# Fitting a nanobody to a metallopeptidase family protein

The target is a metallopeptidase family protein from the Bacteroidota/Chlorobiota group: MAQQRGHIELTRDAFEEIAQDAYDALPDDFHDTIDNVYIVVEDYPSEETQKKMRVSREGLLGLYEGVPLTQRGTWYGSTPVLPDRITLYQKNIEAVCRDEDELELRIMEVLFHELGHYFGMDEKQVRAAMKKFM

The starting nanobody, numbered sequentially and not by an antibody scheme, is: QVQLVESGGGLVQAGGSLRLSCAASGFTISTYDSYWYRQAPGKEREWVAAIYVSGDVTRYADSVKGRFTISRDNAKNTVYLQMNSLKPEDTAVYYCNVVGTSPGGLYVAYWGQGTQVTVSA

In silico complex, binder last:
């Protein structure tokens, strides 16, 4: 029996199922454009990531790594661009959620935010898109 | 450097009031969703209240509705929890938490270290 907590704690597999549901729930426009984005789940950001991004272990919920769509046309003659990736930090997201419904909603917010970087959106544009959809 | 500092806790008799403060430095608190959580001895941490970026949207746990009010003072970069009609079961460490976008574009959560509230019978 799982221990009672003030926030949700799931197995990696259960978390990934909810993350897939959250991803599938995103607007079709996102899916049509982002088929080459890879989603990874980790417990916490690595020490290297913490240092690079100047965040605490507990402070980062998601991270986009890649070349924004608006910049890709300028990379002639470069090495092939690796697939973009979005990392979800499971323990940090769970820490701010009470149940599975809130977890799915929070994951959708993280994905919306990180995908904004893929589209080259600023924070105002990301917030507007989230407000329209949600 | 980013910091959240809670203050305003203490010992109070049942029926009394306290106002907790969560002062933010290194970022603008009004662009973050803000939350209060609490953790009583021997119990799991529980959510208490939220105030969202819109500033007009607040939510409360059923156990505190009508007694507690969350608010934000943008000029002081501070979120408050006004706690009225306090009960012994409100005894807990109260934590401030914010979630939003850092100036560097990262999606982050910041947590305070907590302030103790003790309500005597």
């Amino acid at each position: 029996m799982a221990q009672q907590r003030g926030h949700i704690e799931l197995t990696r597999d259960a978390f990934e199922e909810i993350a897939q549901d959250a991803y599938d729930a995103l607007p079709d426009d996102f899916h049509d454009t982002i088929d080459n984005v890879y989603i990874v789940v980790e417990d916490y950001p690595s020490e290297e990531t913490q240092k690079k991004m100047r965040v605490s272990r507990e402070g980062l919920l998601g991270l986009y790594e890649g070349v924004p769509l608006t910049q890709r046309g300028t990379w002639y003659g470069s090495t092939p661009v690796l697939p973009d990736r979005i990392t979800l930090y499971q323990k940090n997201i769970e820490a701010v959620c009470r149940d599975e419904d809130e977890l799915e909603l929070r994951i959708m917010e993280v994905l919306f935010h990180e995908l904004g970087h893929y589209f080259g959106m600023d924070e105002k544009q990301v917030r507007a898109a989230m407000k329209k959809f949600m | 450097q980013v910091q959240l500092v809670e203050s305003g806790g203490g010992l109070v008799q049942a029926g009394g009031s306290l106002r907790l403060s969560c002062a933010a430095s290194g970022f603008t608190i009004s662009t973050y969703d803000s939350y209060w959580y609490r953790q009583a001895p021997g119990k799991e941490r529980e959510w208490v209240a939220a105030i969202y970026v819109s500033g007009d949207v607040t939510r409360y746990a059923d156990s505190v509705k009508g007694r507690f009010t969350i608010s934000r003072d943008n000029a002081k970069n501070t979120v408050y929890l006004q706690m009225n009609s306090l009960k012994p079961e409100d005894t807990a460490v109260y934590y401030c938490n914010v979630v939003g976008t850092s100036p560097g574009g990262l999606y982050v959560a910041y947590w305070g270290q907590g302030t103790q509230v003790t309500v005597s019978a």

All structures and outcomes here are computed predictions, and none has been tested by experiment.

## CDR3 and neighbouring CDR1

Problem. Does G105R reduce the binder's predicted hold on the target?

Solution. Yes, the predicted hold is reduced. In the starting design, the backbone of G105 in CDR3 hydrogen bonds to the target's H117. With arginine, the binder cannot be placed reliably, so its contacts offer no explanation. The starting design remains the current lead.

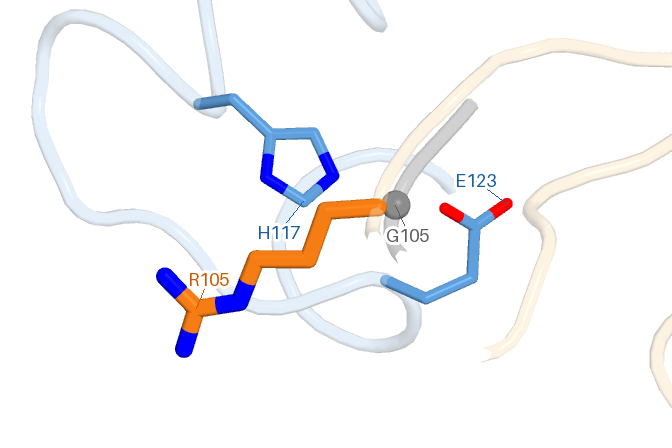
G105R, with the old residue in gray, the new side chain in orange and target residues H117 and E123 in blue. Each close-up shows one of several predicted models, with close polar atoms joined by dashes; some don't hold up in repeat predictions, and the text doesn't count them.

Problem. Could Y35M/Y107F cost the binder some of its grip?

Solution. No, the modelled grip tightens greatly. Both tyrosines, Y35 in CDR1 and Y107 in CDR3, hydrogen bond to the target's R106, and both bonds disappear. M35 has no lasting partner on the target. F107 keeps the backbone bond to target L61 and the packing against L61, V110 and H113, and now also rests against E109. Elsewhere, binder E44 gains a salt bridge to target R5.

This partly nonpolar site may prefer a ring without a hydroxyl, though the gain cannot be assigned to either change alone. Both enter the current lead.

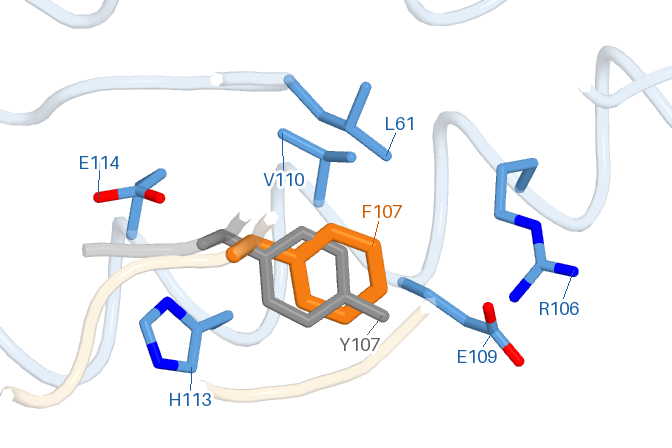
Y107F among target residues L61, R106, E109, V110 and H113.

Problem. How should V99Y/T101I rank against the current lead in binding the target?

Solution. Far below it, by prediction. In CDR3, V99 lies against the target's V96 and R106, and tyrosine adds L61. T101 lies against target H113 and E123, whereas isoleucine keeps H113 and trades E123 for packing and a backbone hydrogen bond with R127. The larger side chains may crowd the interface despite reaching new partners. Neither is kept.

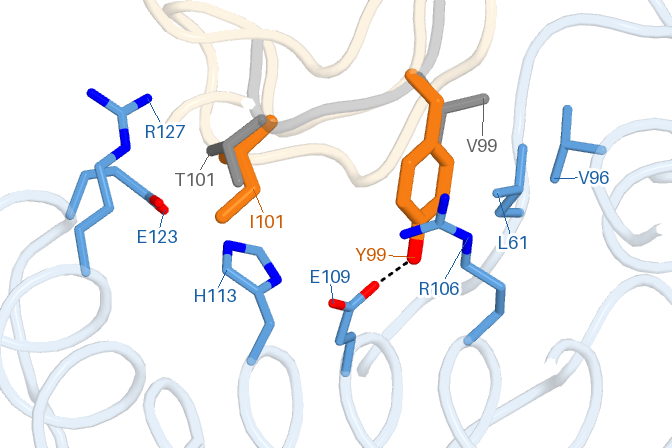
V99Y/T101I with target residues L61, V96, R106, H113, E123 and R127.

Problem. Is binding preserved in the L106G/F107Y candidate?

Solution. No, predicted binding is reduced. The binder's L106 nestles against target M53 and L60, which glycine only grazes. Y107 makes new hydrogen bonds to target G62, E109 and E114, and the binder shifts. Its D33 and V53 meet target R127, while framework residues Y37, E44 and W47 lose their contacts with target A95, R5 and G6. The leucine may help anchor the loop, although its loss is not tested alone. The current lead stands.

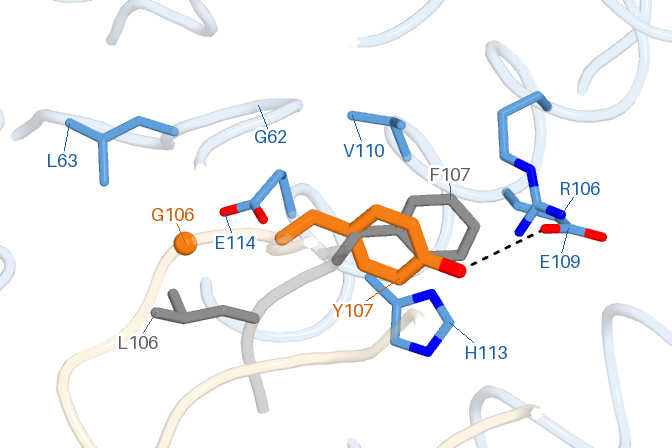
L106G/F107Y with target residues G62, L63, E109, V110, H113 and E114.

Problem. Should D33T/F107M be a priority when choosing binders to make?

Solution. No, expected binding falls sharply. In the current lead, D33 in CDR1 forms a salt bridge with target R106, and the F107 ring sits among target L61, E109, V110 and H113. The candidate has no dependable placement on the target. Losing the charge, the flat ring or both could be responsible, and both changes are dropped.

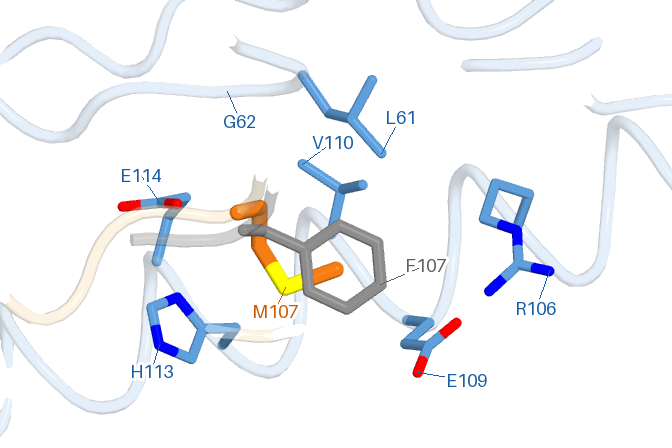
F107M with target residues L61, E109, V110 and H113.

Problem. Does V99L/F107Y weaken the binder's hold?

Solution. Yes, the predicted hold is much weaker. The changes enlarge the side chain facing target V96 and R106 and return a hydroxyl to the ring beside target L61 and V110. The modelled complex is too uncertain to show what either new residue touches, so a poor fit is only a guess. V99 and F107 stay.

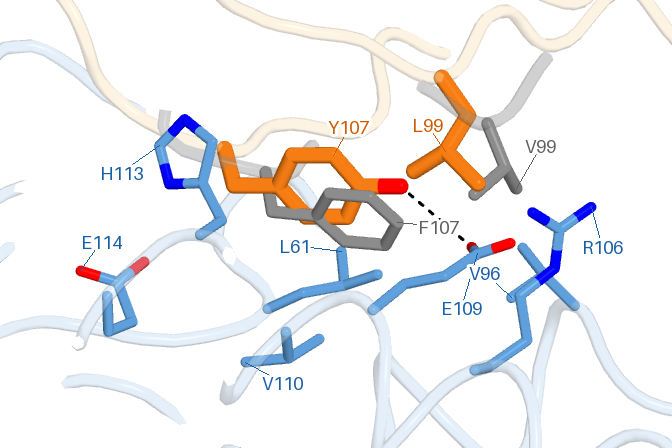
V99L/F107Y with target residues L61, V96, R106, V110 and H113.

Problem. Could T101V loosen the binder's grip?

Solution. No, the computed grip tightens. Threonine contacts the target's H113 and E123, while valine keeps only H113, and binder W47 loses its packing against target G6. The contacts do not explain the gain. Valine is close to threonine in shape, with a methyl replacing the hydroxyl, so it may be easier to bury against the histidine ring. T101V joins the current lead.

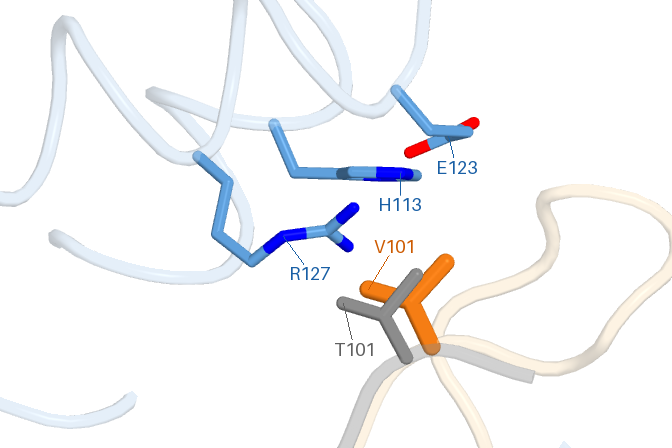
T101V with target residues H113, E123 and R127.

Problem. Where does G105Y/F107N rank relative to the current lead?

Solution. Below it in predicted binding. Y105 leans on target H117 in place of glycine's backbone hydrogen bond. N107 keeps the backbone bond to target L61 and hydrogen bonds to V110 and E114, but of the ring's packing only that against V110 survives. Polar bonds seem a poor substitute for a broad aromatic surface, though Y105 may share the blame. Neither change is kept.

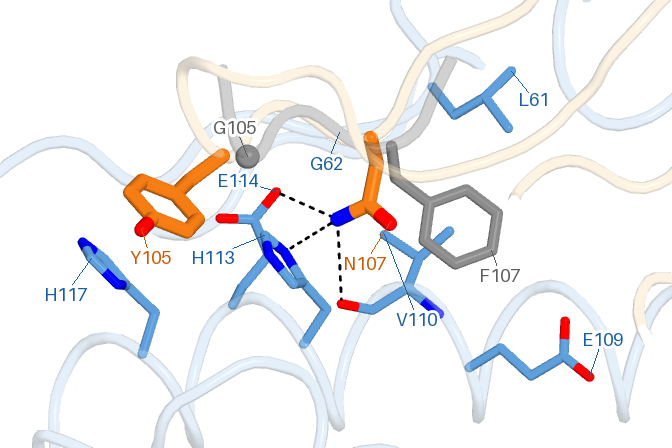
G105Y/F107N with target residues L61, V110, H113, E114 and H117.

## CDR2 and the length of CDR3

Problem. Does the S54K/N97I candidate preserve binding?

Solution. Predicted binding is preserved and improved. S54 in CDR2 has no stable contact with the target, whereas the longer lysine reaches the target's C-terminal M134, lying against it and hydrogen bonding to its backbone. At the base of CDR3, N97 and I97 alike only brush target V96. Binder V101 also picks up packing against target E123. The lysine offers the more visible explanation, but its share is not isolated. Both changes enter the current lead.

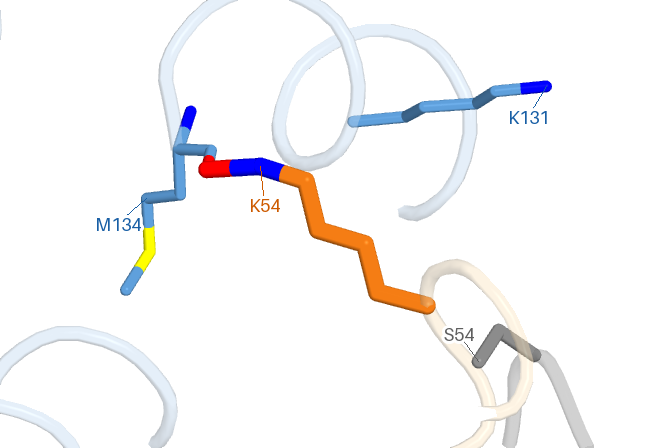
S54K with target residues K131 and M134.

Problem. Does V101M/G105K deserve priority for production?

Solution. No, predicted binding drops steeply. V101 contacts target H113 and E123, and methionine extends to V126 and R127 as well. G105 now only skims target H113, H117 and E123, while K105 presses against H117 and bonds to it through the backbone. The added contacts do not account for the loss, although, as with the earlier isoleucine, position 101 may have little room beyond valine. Both changes are discarded.

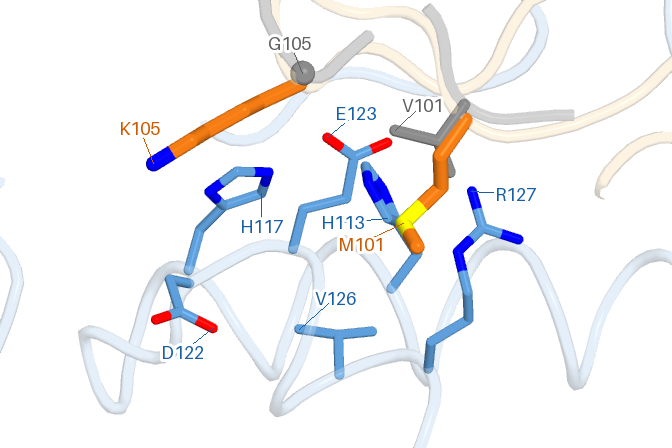
V101M/G105K with target residues H113, H117, E123, V126 and R127.

Problem. Does A109L reduce how well the binder holds on?

Solution. Yes, the modelled hold is reduced. The binder's A109 pairs backbone to backbone with target G59. Leucine keeps that hydrogen bond and adds packing against target G59, L61 and V96. Elsewhere, binder R59 gains a salt bridge with target E102, and V101 loses touch with target E123. Making room for leucine may disturb how CDR3 sits, and alanine stays.

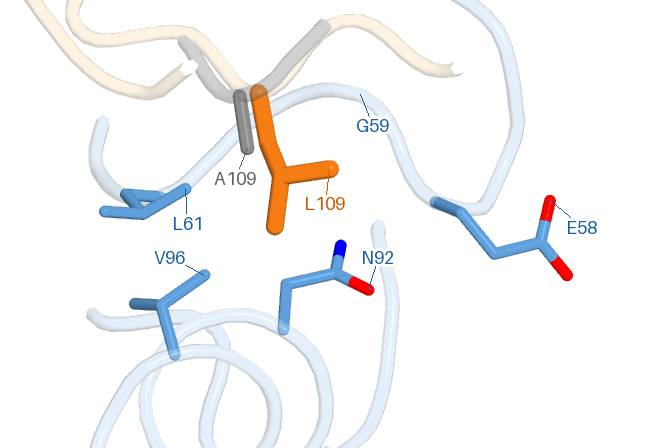
A109L with target residues G59, L61 and V96.

Problem. Might G105L/A109I cost the binder some grip?

Solution. Yes, the predicted grip loosens. Where glycine makes only glancing contact, L105 rests on target E123 and forms a backbone hydrogen bond to H117. I109 retains alanine's bond to target G59 and adds packing against L61, N92 and V96. The result fits a preference for a small residue at 109, though L105 may contribute. The current lead is unchanged.

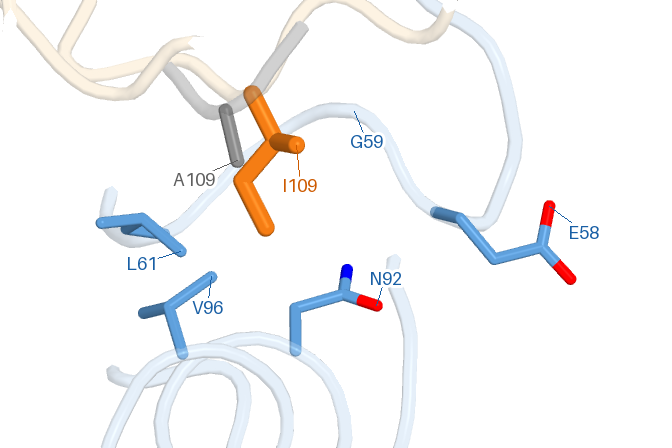
A109I with target residues G59, L61, N92 and V96.

## Around the target's E102 and R106

Problem. How should Y52W/I97R be ranked against the current lead?

Solution. Far below it in computed binding. Y52 in CDR2 hydrogen bonds to target E102, while tryptophan lacks the hydroxyl and scarcely meets E102 or R106. R97 packs against target V96, which isoleucine only brushes, and binder V101 loses its contact with target E123. A charge beside a nonpolar valine may be costly, as may the bulkier ring, but their effects cannot be separated. Neither is adopted.

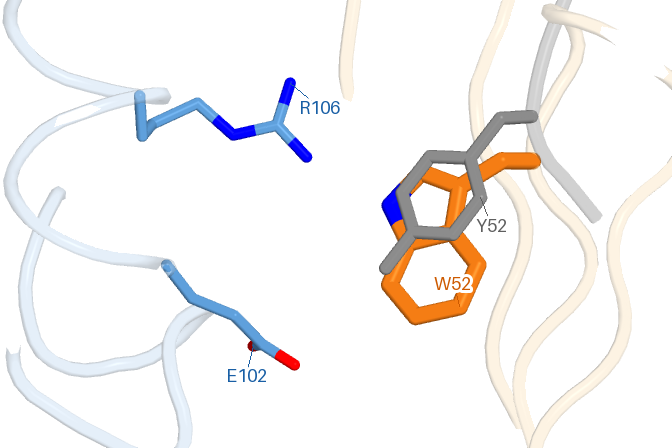
Y52W with target residues E102 and R106.

Problem. Is binding preserved with D33G?

Solution. No, predicted binding is greatly reduced. D33 forms a salt bridge with target R106, though it also lies near the like-charged E109. Glycine makes no lasting contact. Binder V101 loses target E123, and a new salt bridge from binder R59 to target E102 does not make up the difference. As a lone change, this suggests that the bridge to R106 outweighs any repulsion from E109, although glycine may also loosen CDR1. D33 stays.

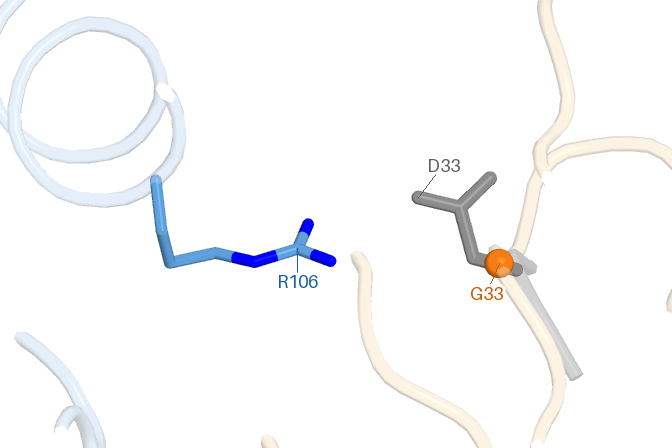
D33G with target residue R106.

Problem. Should V99L be prioritized among the binders to make?

Solution. No, expected binding falls. Leucine keeps valine's packing against target V96 and R106 and also reaches L61, as tyrosine does at this position. With no accompanying change, the loss belongs to position 99. The compact, beta-branched valine probably fits this space better than a longer side chain, and it is retained.

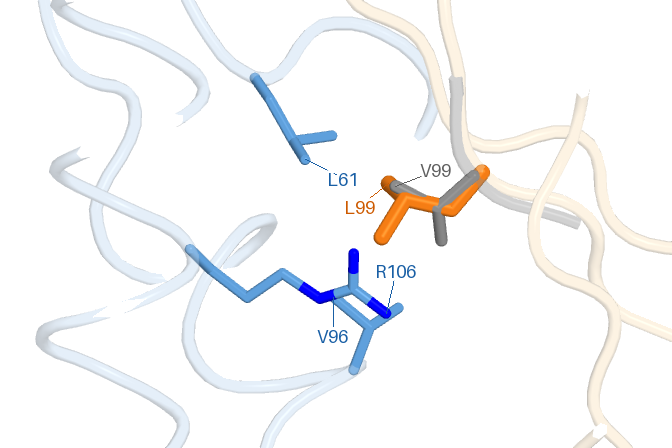
V99L with target residues L61, V96 and R106.

Problem. Does D33E/K54M lessen the binder's hold on the target?

Solution. Yes, the predicted hold lessens. E33 keeps the salt bridge to target R106, but its acidic neighbour on the target is now E102 instead of E109. M54 lacks lysine's amino group and loses both the hydrogen bond and the packing with target M134. Binder V101 also parts from target E123. The lost contact with M134 is a plausible cause, as is the longer acid. Both changes are set aside.

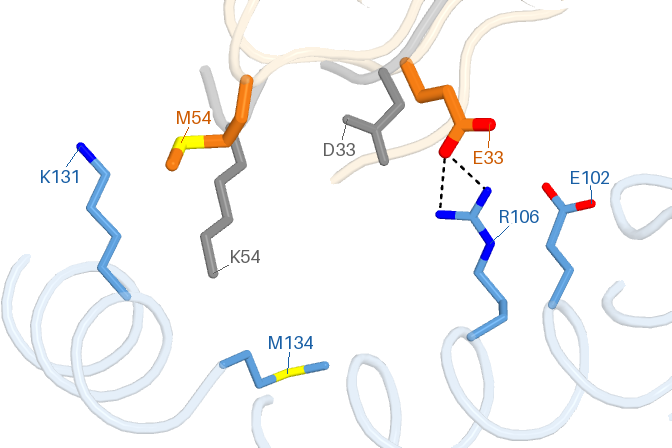
D33E/K54M with target residues E102, R106, K131 and M134.

## The CDR3 tip and the target's histidines

Problem. Could G105K/F107I take away some of the binder's grip?

Solution. Yes, the modelled grip loosens. K105 settles against target E123, which glycine only skims. I107 keeps the backbone bond to target L61 and the packing with L61 and V110, but loses the ring's contacts with E109 and H113. Being nonpolar may not be enough at 107 without the reach of a ring, though lysine could also matter. The current lead stands.

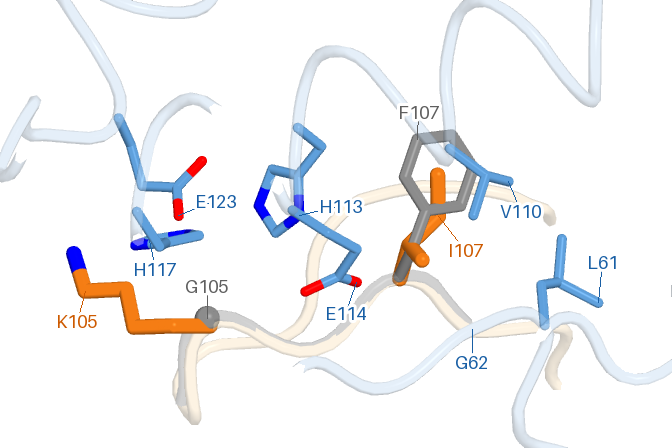
G105K/F107I with target residues L61, V110, H113, H117 and E123.

Problem. Where should Y52L/G105D rank against the current lead?

Solution. About level with it in predicted binding. L52 gives up tyrosine's hydrogen bond to target E102. D105 replaces glycine's faint contacts with hydrogen bonds to target H113 and H117 and packing against H117 and E123, at the price of sitting near the negative charge of E123. Gains and losses may cancel, or each change may matter little. Neither is carried forward.

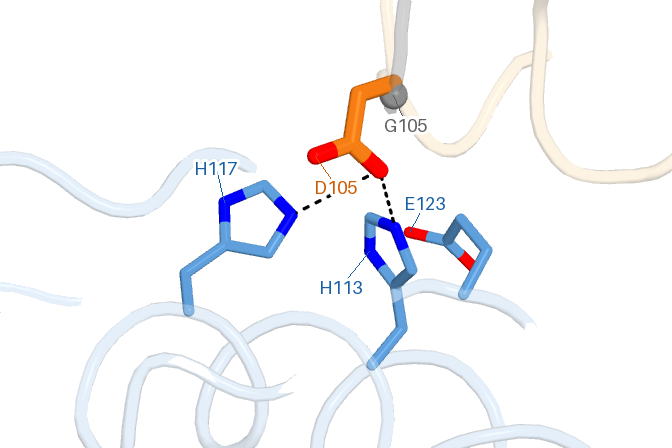
G105D with target residues H113, H117 and E123.

## The whole interface

The best design carries Y35M/S54K/N97I/T101V/Y107F. Its interface is modelled with confidence, and it is predicted to bind far better than the starting nanobody.

Its sequence is: QVQLVESGGGLVQAGGSLRLSCAASGFTISTYDSMWYRQAPGKEREWVAAIYVKGDVTRYADSVKGRFTISRDNAKNTVYLQMNSLKPEDTAVYYCIVVGVSPGGLFVAYWGQGTQVTVSA

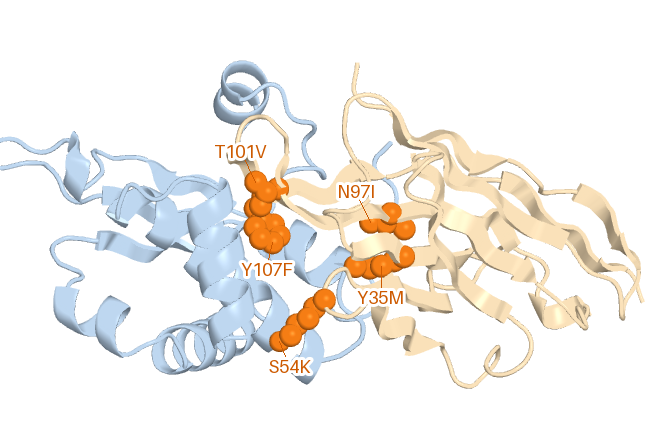
The final complex, with the target in pale blue, the binder in pale orange and side chains that differ from the start as orange spheres.

The predictions favor a CDR3 that pairs its backbone with a target loop, F107 with the target's L61 and A109 with its G59, and surrounds those bonds with well-fitted nonpolar side chains. Phenylalanine is favored at 107, against target L61, E109, V110 and H113, and leucine at 106, against target M53 and L60. Compact valines suit position 99, beside target V96 and R106, and position 101, beside target H113 and E123.

Around this core, the predictions favor aspartate at 33 to pair with target R106. Lysine at 54, reaching target M134, is supported only by paired changes, as are M35 and I97. The bond from Y52 to target E102 appears dispensable, at least alongside G105D. In the framework, Y37, R45, E46 and W47 gather around target H7, with Y37 also reaching A95 and W47 reaching R98, but no candidate tests these positions.

The predictions argue against removing the acid at 33 or adding bulk at 99 and 109. On the evidence of paired changes, they also discourage enlarging 101, stripping the side chain from 106 or replacing the phenylalanine at 107. Position 105 is best left as glycine, or perhaps aspartate, since every candidate with a larger residue there fares worse. On this target, a side chain that fits is favored over one that merely touches more.